Nanobody variants against bacterial ribosomal protein bS6

A tryptophan on a β-strand was the most distinctive residue of this site on bS6, a protein of the bacterial small ribosomal subunit. Around it lay strands bearing aliphatic, aromatic and charged side chains, and a loop carrying an alanine and a tyrosine. All structures and binding effects described here were predicted by computation, and none was measured.

Target sequence: MMKNYENLLILDPGLGEEEVNKEIAGIAETVSKYKGKVETTNIWGKRVFAYPIKEKNEGFYVLLGMKLLPESIGKIKKELDLKSKILRYSILNKD

Starting nanobody sequence: EVQLVESGGGLVQPGGSLTLSCAASGSISSLPFLAWYRQAPGKKRELVAEIIGSAFTHYMDSVKGRFTISRDNAKNSVYLQMNSLRAEDTAVYYCAAASAGSWSPGYTHWGQGTLVTVSS

Here is the predicted structure of the unmutated complex.
């Protein structure tokens, strides 16, 4: 059964608009591979961190609303872990 | 223009609990970055807890499991539930906020602070 999730992404601050959109599209493709869907995208922009992440002081914040099969979360996380432009991500169940 | 006002500080015994509130003068629904900081006498101000979006939280190590940050957009308020208080938690606590899409050195809106004293 599909459930609702939020995925908070902190991306490399050096990315331009086209590169951010490309990363989001790649994540959407990964999600679709496991029969999920990205339903909403909120691009919150670049900001300075309240705490250091991978020795960087800033990052690009994006919030994705997703419908996912709960059993696919582990595989999706493994693929996200391989994306070098993602400094940090978090996935929370909204249901 | 959002203004933040903290309340709920006071004197409490070790092991006690206290709830801090932060009232915003305007809507916080457009403020995805909310936090509590604290500053003890003679020390630098430090992040205690941060909530990003609806529920993405981060806590300093020494307060994990004891403190909980939350937000209530309908009440335009941010809360810090503090349990199992210790003497080292004594500090002035500040509410902070930042809007989406702004480039700034971090949090841009700050309250005046509320004092928490944990007496031995």
């Amino acid at each position: 059964m599909m459930k609702n999730y939020e995925n908070l992404l902190i991306l490399d601050p050096g990315l331009g608009e086209e590169e951010v959109n490309k990363e989001i599209a790649g994540i959407a493709e990964t999600v679709s591979k496991y029969k999920g869907k990205v339903e909403t995208t909120n691009i919150w922009g670049k900001r300075v961190f309240a705490y250091p992440i991978k020795e960087k002081n800033e990052g690009f914040y994006v919030l994705l609303g997703m419908k996912l099969l709960p059993e696919s979360i582990g595989k999706i996380k493994k693929e996200l872990d391989l994306k070098s432009k993602i400094l940090r991500y978090s996935i929370l169940n909204k249901d | 223009e959002v203004q933040l006002v903290e309340s709920g500080g006071g004197l409490v015994q070790p092991g006690g609990s206290l709830t801090l509130s932060c009232a915003a003068s305007g809507s916080i629904s457009s403020l995805p970055f909310l936090a509590w900081y604290r500053q003890a006498p003679g020390k630098k101000r430090e992040l205690v807890a941060e909530i990003i979006g609806s529920a993405f939280t981060h806590y300093m190590d020494s307060v994990k499991g004891r403190f909980t940050i939350s937000r209530d957009n309908a009440k335009n308020s941010v809360y810090l539930q503090m349990n199992s208080l210790r003497a080292e938690d004594t500090a002035v606590y500040y509410c902070a906020a930042a809007s989406a899409g702004s480039w700034s050195p971090g949090y841009t809106h700050w309250g005046q602070g509320t004092l928490v004293t944990v007496s031995s």

Residues were numbered sequentially along each chain, without an antibody numbering scheme. At the start, binder Pro32, Phe33, Ile52 and Ala100 gathered around target Trp44. In the binder's CDR2, Phe56 lay across the sheet and Ser54 hydrogen-bonded to target Glu6, while CDR3 ran beside the strand carrying target Trp44 and Lys46. Every change was made in the binder, and each design was compared with the baseline, meaning the best design up to that point.

The change p.Trp103Tyr, in CDR3, was predicted to improve binding. Tryptophan had rested against target Lys46 and Glu58. Tyrosine kept both contacts, reached target Val48 and hydrogen-bonded to Glu58, suggesting that a ring tipped with a hydroxyl suited this partly charged patch. This design became the baseline.

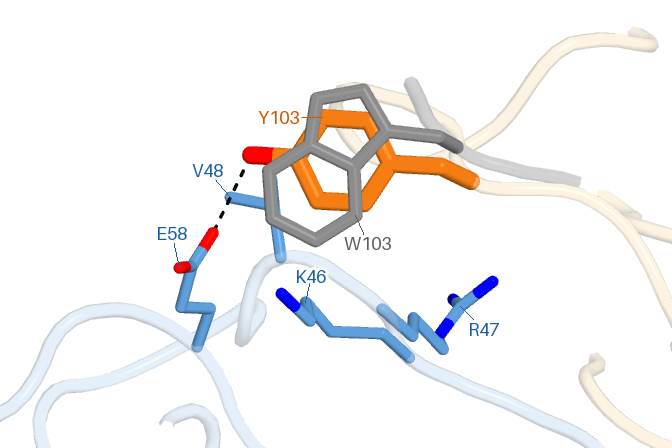
The change p.Trp103Tyr beside target Lys46, Arg47, Val48 and Glu58, with the old side chain gray, the new one orange and target residues blue. These views use one predicted model apiece and draw its polar contacts as dashes; only those that persist from model to model count as bonds in the text.

With p.Pro105Val, also in CDR3, predicted binding was essentially unchanged. Proline had only grazed target Val48, and valine made no lasting contact, so little seemed to depend on this side chain. The baseline kept proline.

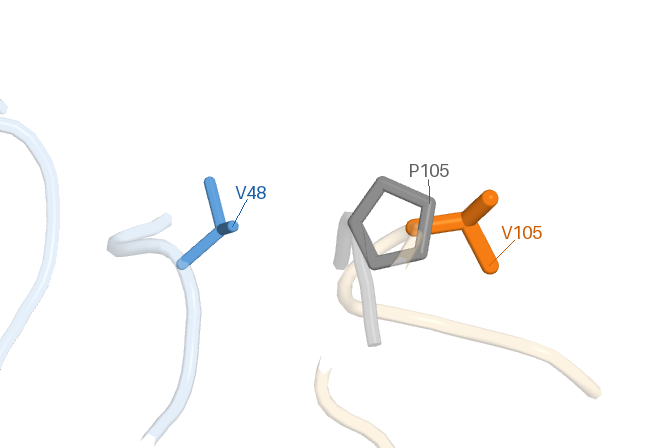
The change p.Pro105Val with target Val48.

In CDR1, p.Phe33Arg gave a far poorer predicted binder. Phenylalanine had nestled among target Trp44, Arg47 and Tyr61, whereas the arginine design could not be placed reliably. The change probably removed aromatic packing while bringing a positive charge close to target Arg47.

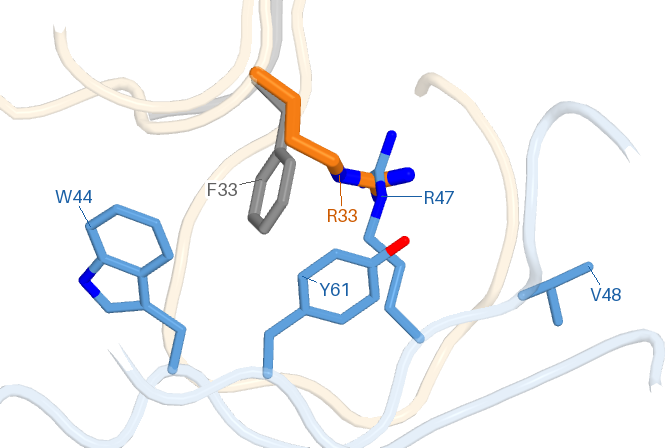
The change p.Phe33Arg, laid onto the baseline pose, with target Trp44, Arg47, Val48 and Tyr61.

Predicted binding was reduced by p.His58Met in CDR2. Both side chains leaned on Tyr51 in the target loop, although a flexible methionine may have fitted it less well than histidine. Elsewhere, binder Tyr107 lost its hydrogen bond to target Arg47.

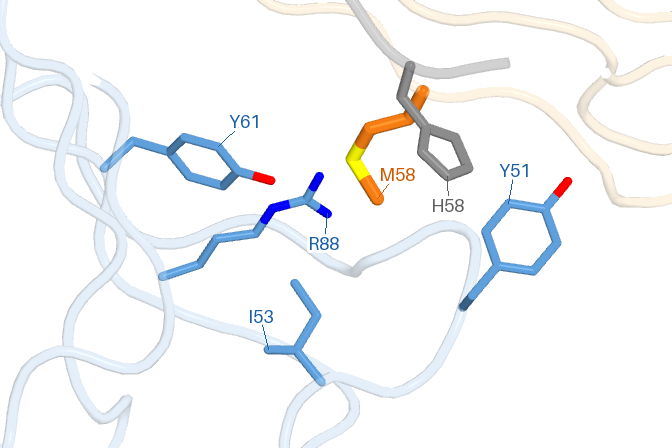
The change p.His58Met with target Tyr51, Ile53, Tyr61 and Arg88.

At the same position, p.His58Val was predicted to impair binding. Valine still met target Tyr51, but binder Phe56 left target Glu6, Leu63 and Leu92 for Ile10. New contacts from binder Leu47 and Ile52 apparently did not compensate, and histidine was retained.

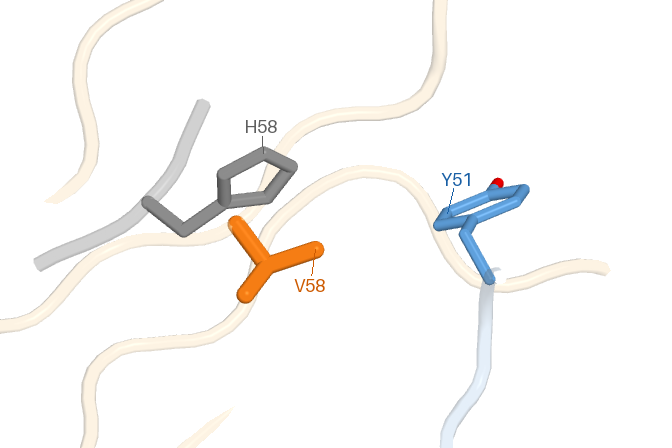
The change p.His58Val with target Tyr51.

The design p.Thr57Ile/p.His58Tyr/p.Ser104Leu, spanning CDR2 and CDR3, was a poorer predicted binder. Binder position 57 had no stable contact before or after, and Tyr58 stayed against target Tyr51. Binder Ser104 had shared a backbone hydrogen bond with target Val48, whereas leucine merely brushed target Arg47. That loss may have mattered, but the changes were not tested separately.

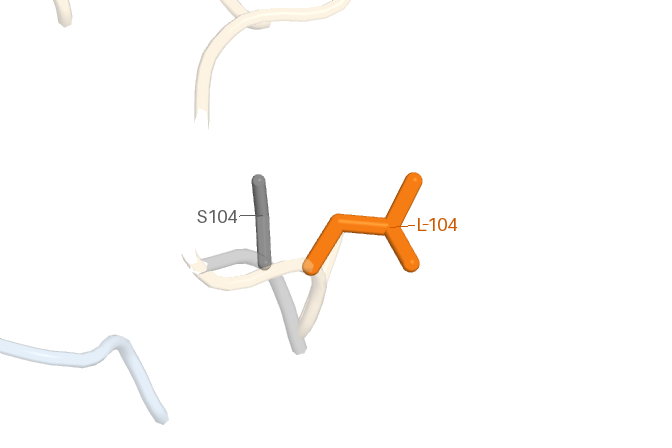
The change p.Ser104Leu, with no target residue near enough to be drawn.

With p.Tyr103Glu in CDR3, predicted binding was reduced. Tyrosine's packing against target Lys46, Val48 and Glu58 disappeared along with its hydrogen bond, and glutamate found no regular partner. It lacked a ring to cover the patch and may have been repelled by target Glu58.

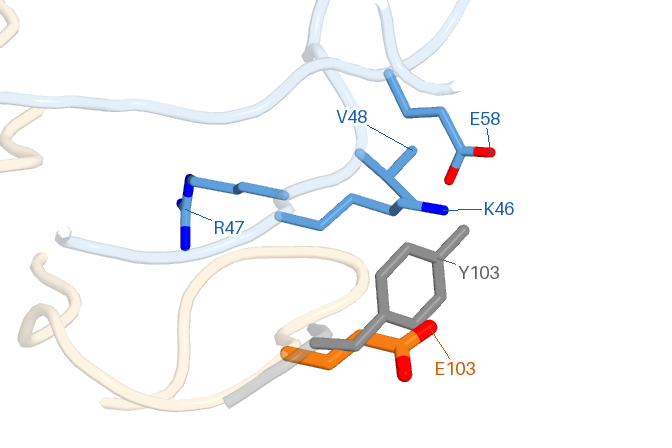
The change p.Tyr103Glu with target Lys46, Arg47, Val48 and Glu58.

The combination p.Ser54His/p.Phe56Met/p.Gly106Trp was predicted to impair binding severely. In the binder's CDR2, His54 touched target Leu92 in place of serine's hydrogen bond to Glu6, and Met56 lay further toward target Ile10, Arg88 and Tyr89 than phenylalanine had. In CDR3, Trp106 lost glycine's faint contacts, and Tyr103 no longer held target Lys46 and Val48 or bonded to Glu58. With both loops disturbed, no single change could be blamed.

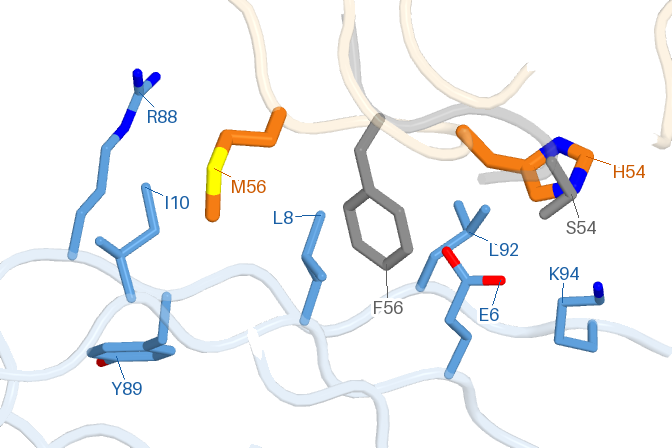
The changes p.Phe56Met and p.Ser54His with target Glu6, Leu8, Ile10, Arg88, Tyr89 and Leu92.

Predicted binding was greatly reduced for p.Ile52Met/p.Phe56Asn/p.Pro105Leu, and no dependable pose emerged. Binder Ile52 had bridged target Leu8 and Trp44, Phe56 had covered target Glu6, Leu8, Leu63, Ser90 and Leu92, and Pro105 had been peripheral. A small, polar asparagine over that leucine-rich surface was a plausible cause, though it was not isolated.

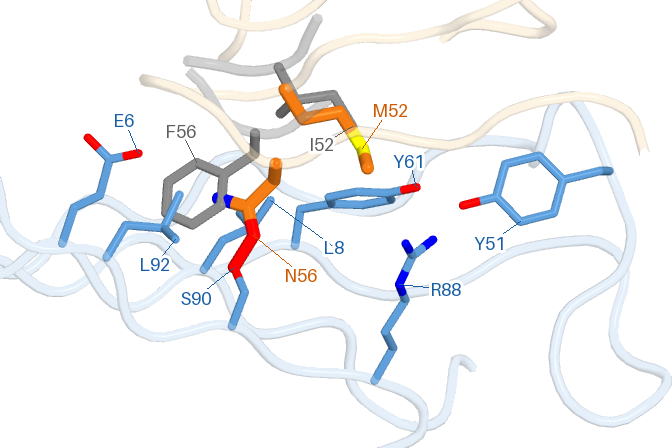
The changes p.Phe56Asn and p.Ile52Met with target residues including Glu6, Leu8, Ser90 and Leu92.

The CDR1 change p.Phe33Leu produced a much poorer predicted binder. Where phenylalanine had engaged target Trp44, Arg47 and Tyr61, leucine left the nanobody without a convincing placement. Since leucine is also hydrophobic, this result and the arginine result together suggested a need for the flat aromatic ring.

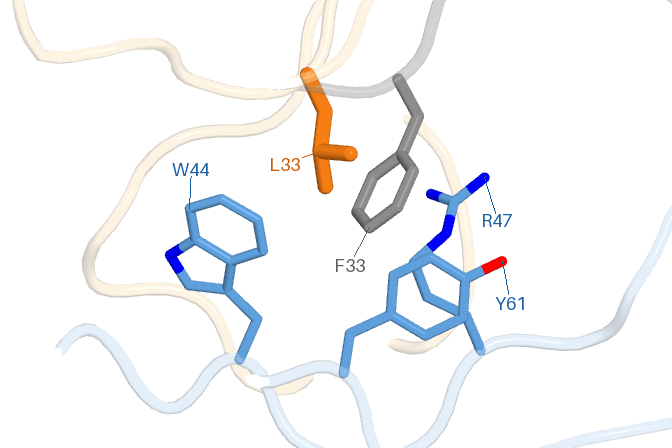
The change p.Phe33Leu with target Trp44, Arg47 and Tyr61.

Shortening a CDR2 side chain with p.Glu50Asp was predicted to impair binding greatly. Glutamate had lightly touched target Arg47, Ala50 and Tyr51, while aspartate only skimmed Ala50. Such faint contacts did not explain the size of the effect, though the longer acid may have been needed to bring its charge near target Arg47.

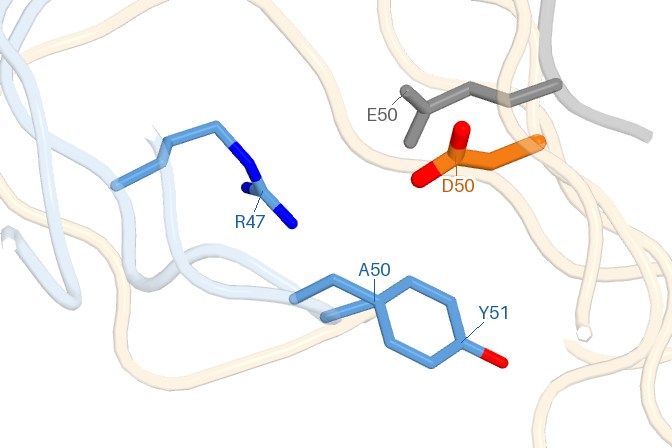
The change p.Glu50Asp with target Arg47, Ala50 and Tyr51.

The CDR2 design p.Ala55Tyr was a poorer predicted binder. Alanine had scarcely reached target Leu92, whereas tyrosine spread over target Leu8, Leu63, Ser90 and Leu92 and hydrogen-bonded to Glu6. However, the pose shifted, binder Ile52 left target Leu8, and binder Ser54 and Phe56 both lost target Glu6. In this setting the new ring seemed to displace more than it supplied.

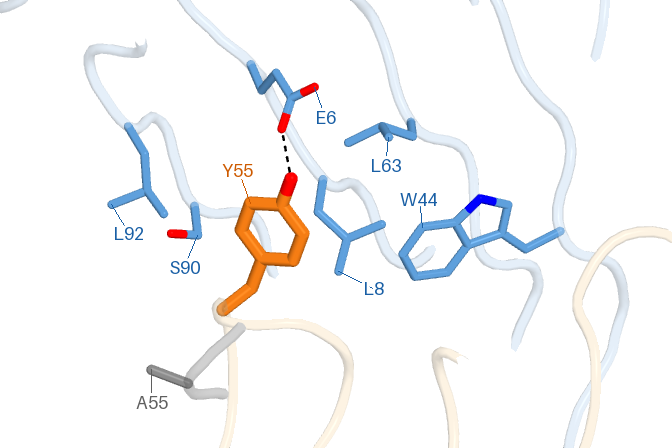
The change p.Ala55Tyr, with the old binder laid onto the new pose, beside target Glu6, Leu8, Trp44, Leu63, Ser90 and Leu92.

For p.Ala55Gly/p.Ser102Tyr/p.Ser104Val, predicted binding was about the same. Binder Gly55, like alanine, hardly met target Leu92. In CDR3, Tyr102 turned a faint contact with target Lys46 into a backbone hydrogen bond and reached target Phe60, while Val104 bonded to the backbone of target Lys46 as well as Val48. Binder Tyr103 lost target Val48, and binder Tyr107 its bond to target Arg47. The changes may have offset one another, and the baseline stood.

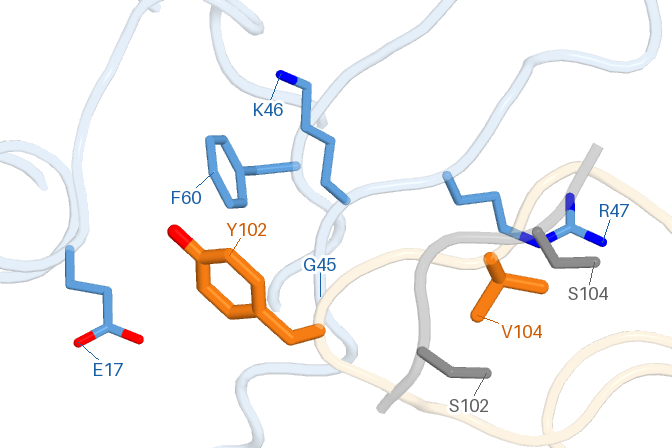
The changes p.Ser104Val and p.Ser102Tyr with target Glu17, Gly45, Lys46, Arg47 and Phe60.

In CDR3, p.Gly101Tyr was predicted to impair binding sharply. Glycine had formed a backbone hydrogen bond with target Trp44, but tyrosine only brushed target Asn42, Ile43 and Trp44. The pose moved, and binder Tyr103 lost its packing and hydrogen bond. So close an approach between backbones probably left no room for a bulky side chain.

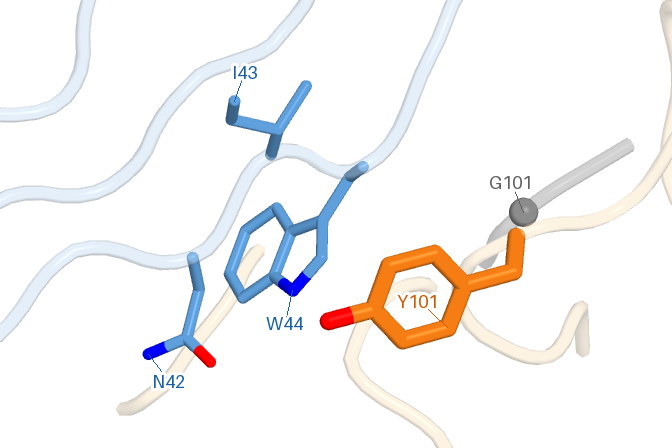
The change p.Gly101Tyr with target Asn42, Ile43 and Trp44.

On its own, p.Ser104Val gave a better predicted binder. Valine kept serine's backbone hydrogen bond to target Val48, added one to Lys46 and rested against Arg47. As a β-branched residue, it may have favored the extended shape that paired CDR3 with the target strand. The gain came even though binder Tyr103 lost target Val48 and binder Tyr107 lost its bond to target Arg47. Val104 joined Tyr103 in the baseline.

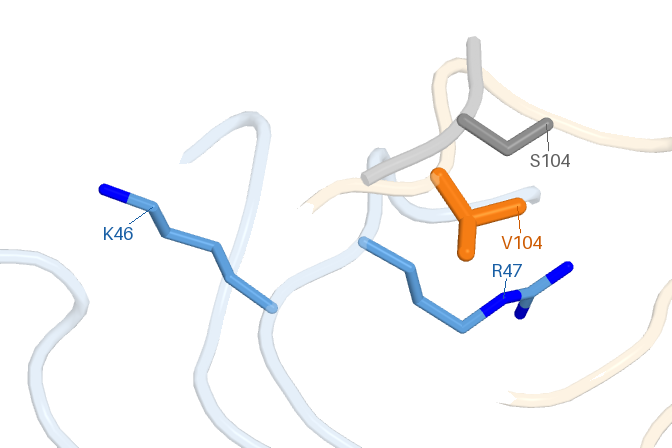
The change p.Ser104Val with target Lys46 and Arg47.

With p.Ala55Tyr/p.Ala100Val/p.Ser102Asp, predicted binding was improved. In place of alanine's marginal contact, binder Tyr55 covered target Leu8, Trp44, Leu63 and Leu92, hydrogen-bonded to Glu6 and made a backbone hydrogen bond to Ser90. Binder Phe56 gained target Ile10, Arg88 and Tyr89, while binder Ile52 and Ser54 gave up their contacts. In CDR3, Val100 stayed on target Trp44 and Asp102 kept the backbone bond to target Lys46. Because p.Ala55Tyr alone had reduced predicted binding, its effect may have depended on the accompanying changes or on binder Val104. All three changes were carried forward.

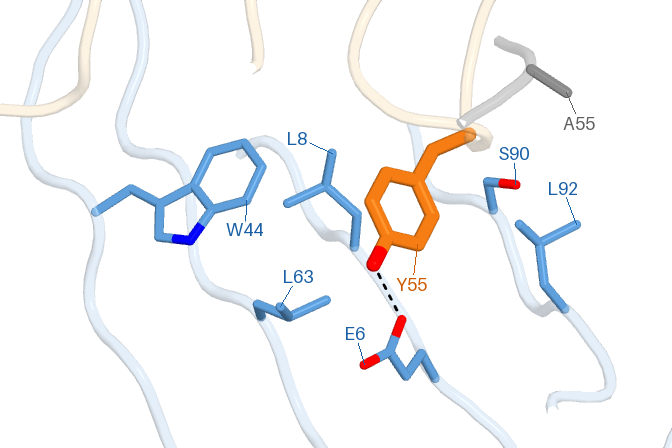
The change p.Ala55Tyr, with the old binder laid onto the new pose, among target Glu6, Leu8, Trp44, Leu63, Ser90 and Leu92.

The best design overall was therefore p.Ala55Tyr/p.Ala100Val/p.Ser102Asp/p.Trp103Tyr/p.Ser104Val. It was a far better predicted binder than the starting nanobody, and its interface was modelled with confidence.

Final sequence: EVQLVESGGGLVQPGGSLTLSCAASGSISSLPFLAWYRQAPGKKRELVAEIIGSYFTHYMDSVKGRFTISRDNAKNSVYLQMNSLRAEDTAVYYCAAASVGDYVPGYTHWGQGTLVTVSS

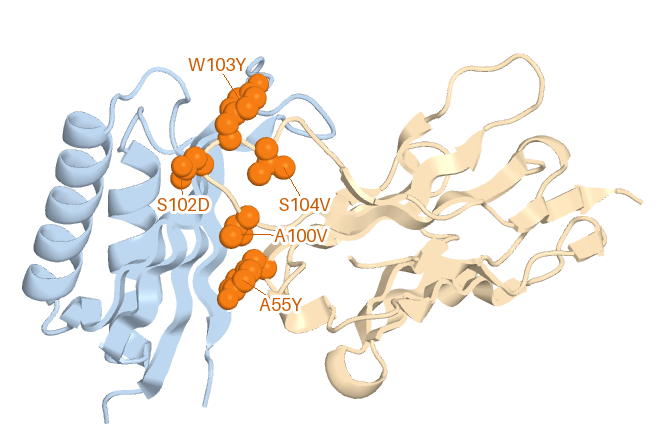
The whole final complex, with the target pale blue, the binder pale orange and side chains that differ from the start as orange spheres.

Taken together, the predictions favored aromatic cover over target Trp44 and the neighboring leucine-rich sheet. Binder Phe33, Tyr55 and Phe56 supplied it, with Pro32 and Val100 packed alongside, although Tyr55 was favored only in combination. They also favored a CDR3 paired backbone to backbone with target Trp44, Lys46 and Val48, using glycine at binder position 101, β-branched valine at 104, and a tyrosine at 103 whose hydroxyl could reach target Glu58. Histidine was preferred at binder position 58, against target Tyr51, and glutamate at position 50, where it formed a salt bridge with target Arg47 in the final model. The predictions argued against removing the ring at binder position 33 or 103, adding bulk at 101, shortening the acid at 50 or exchanging His58 for methionine or valine.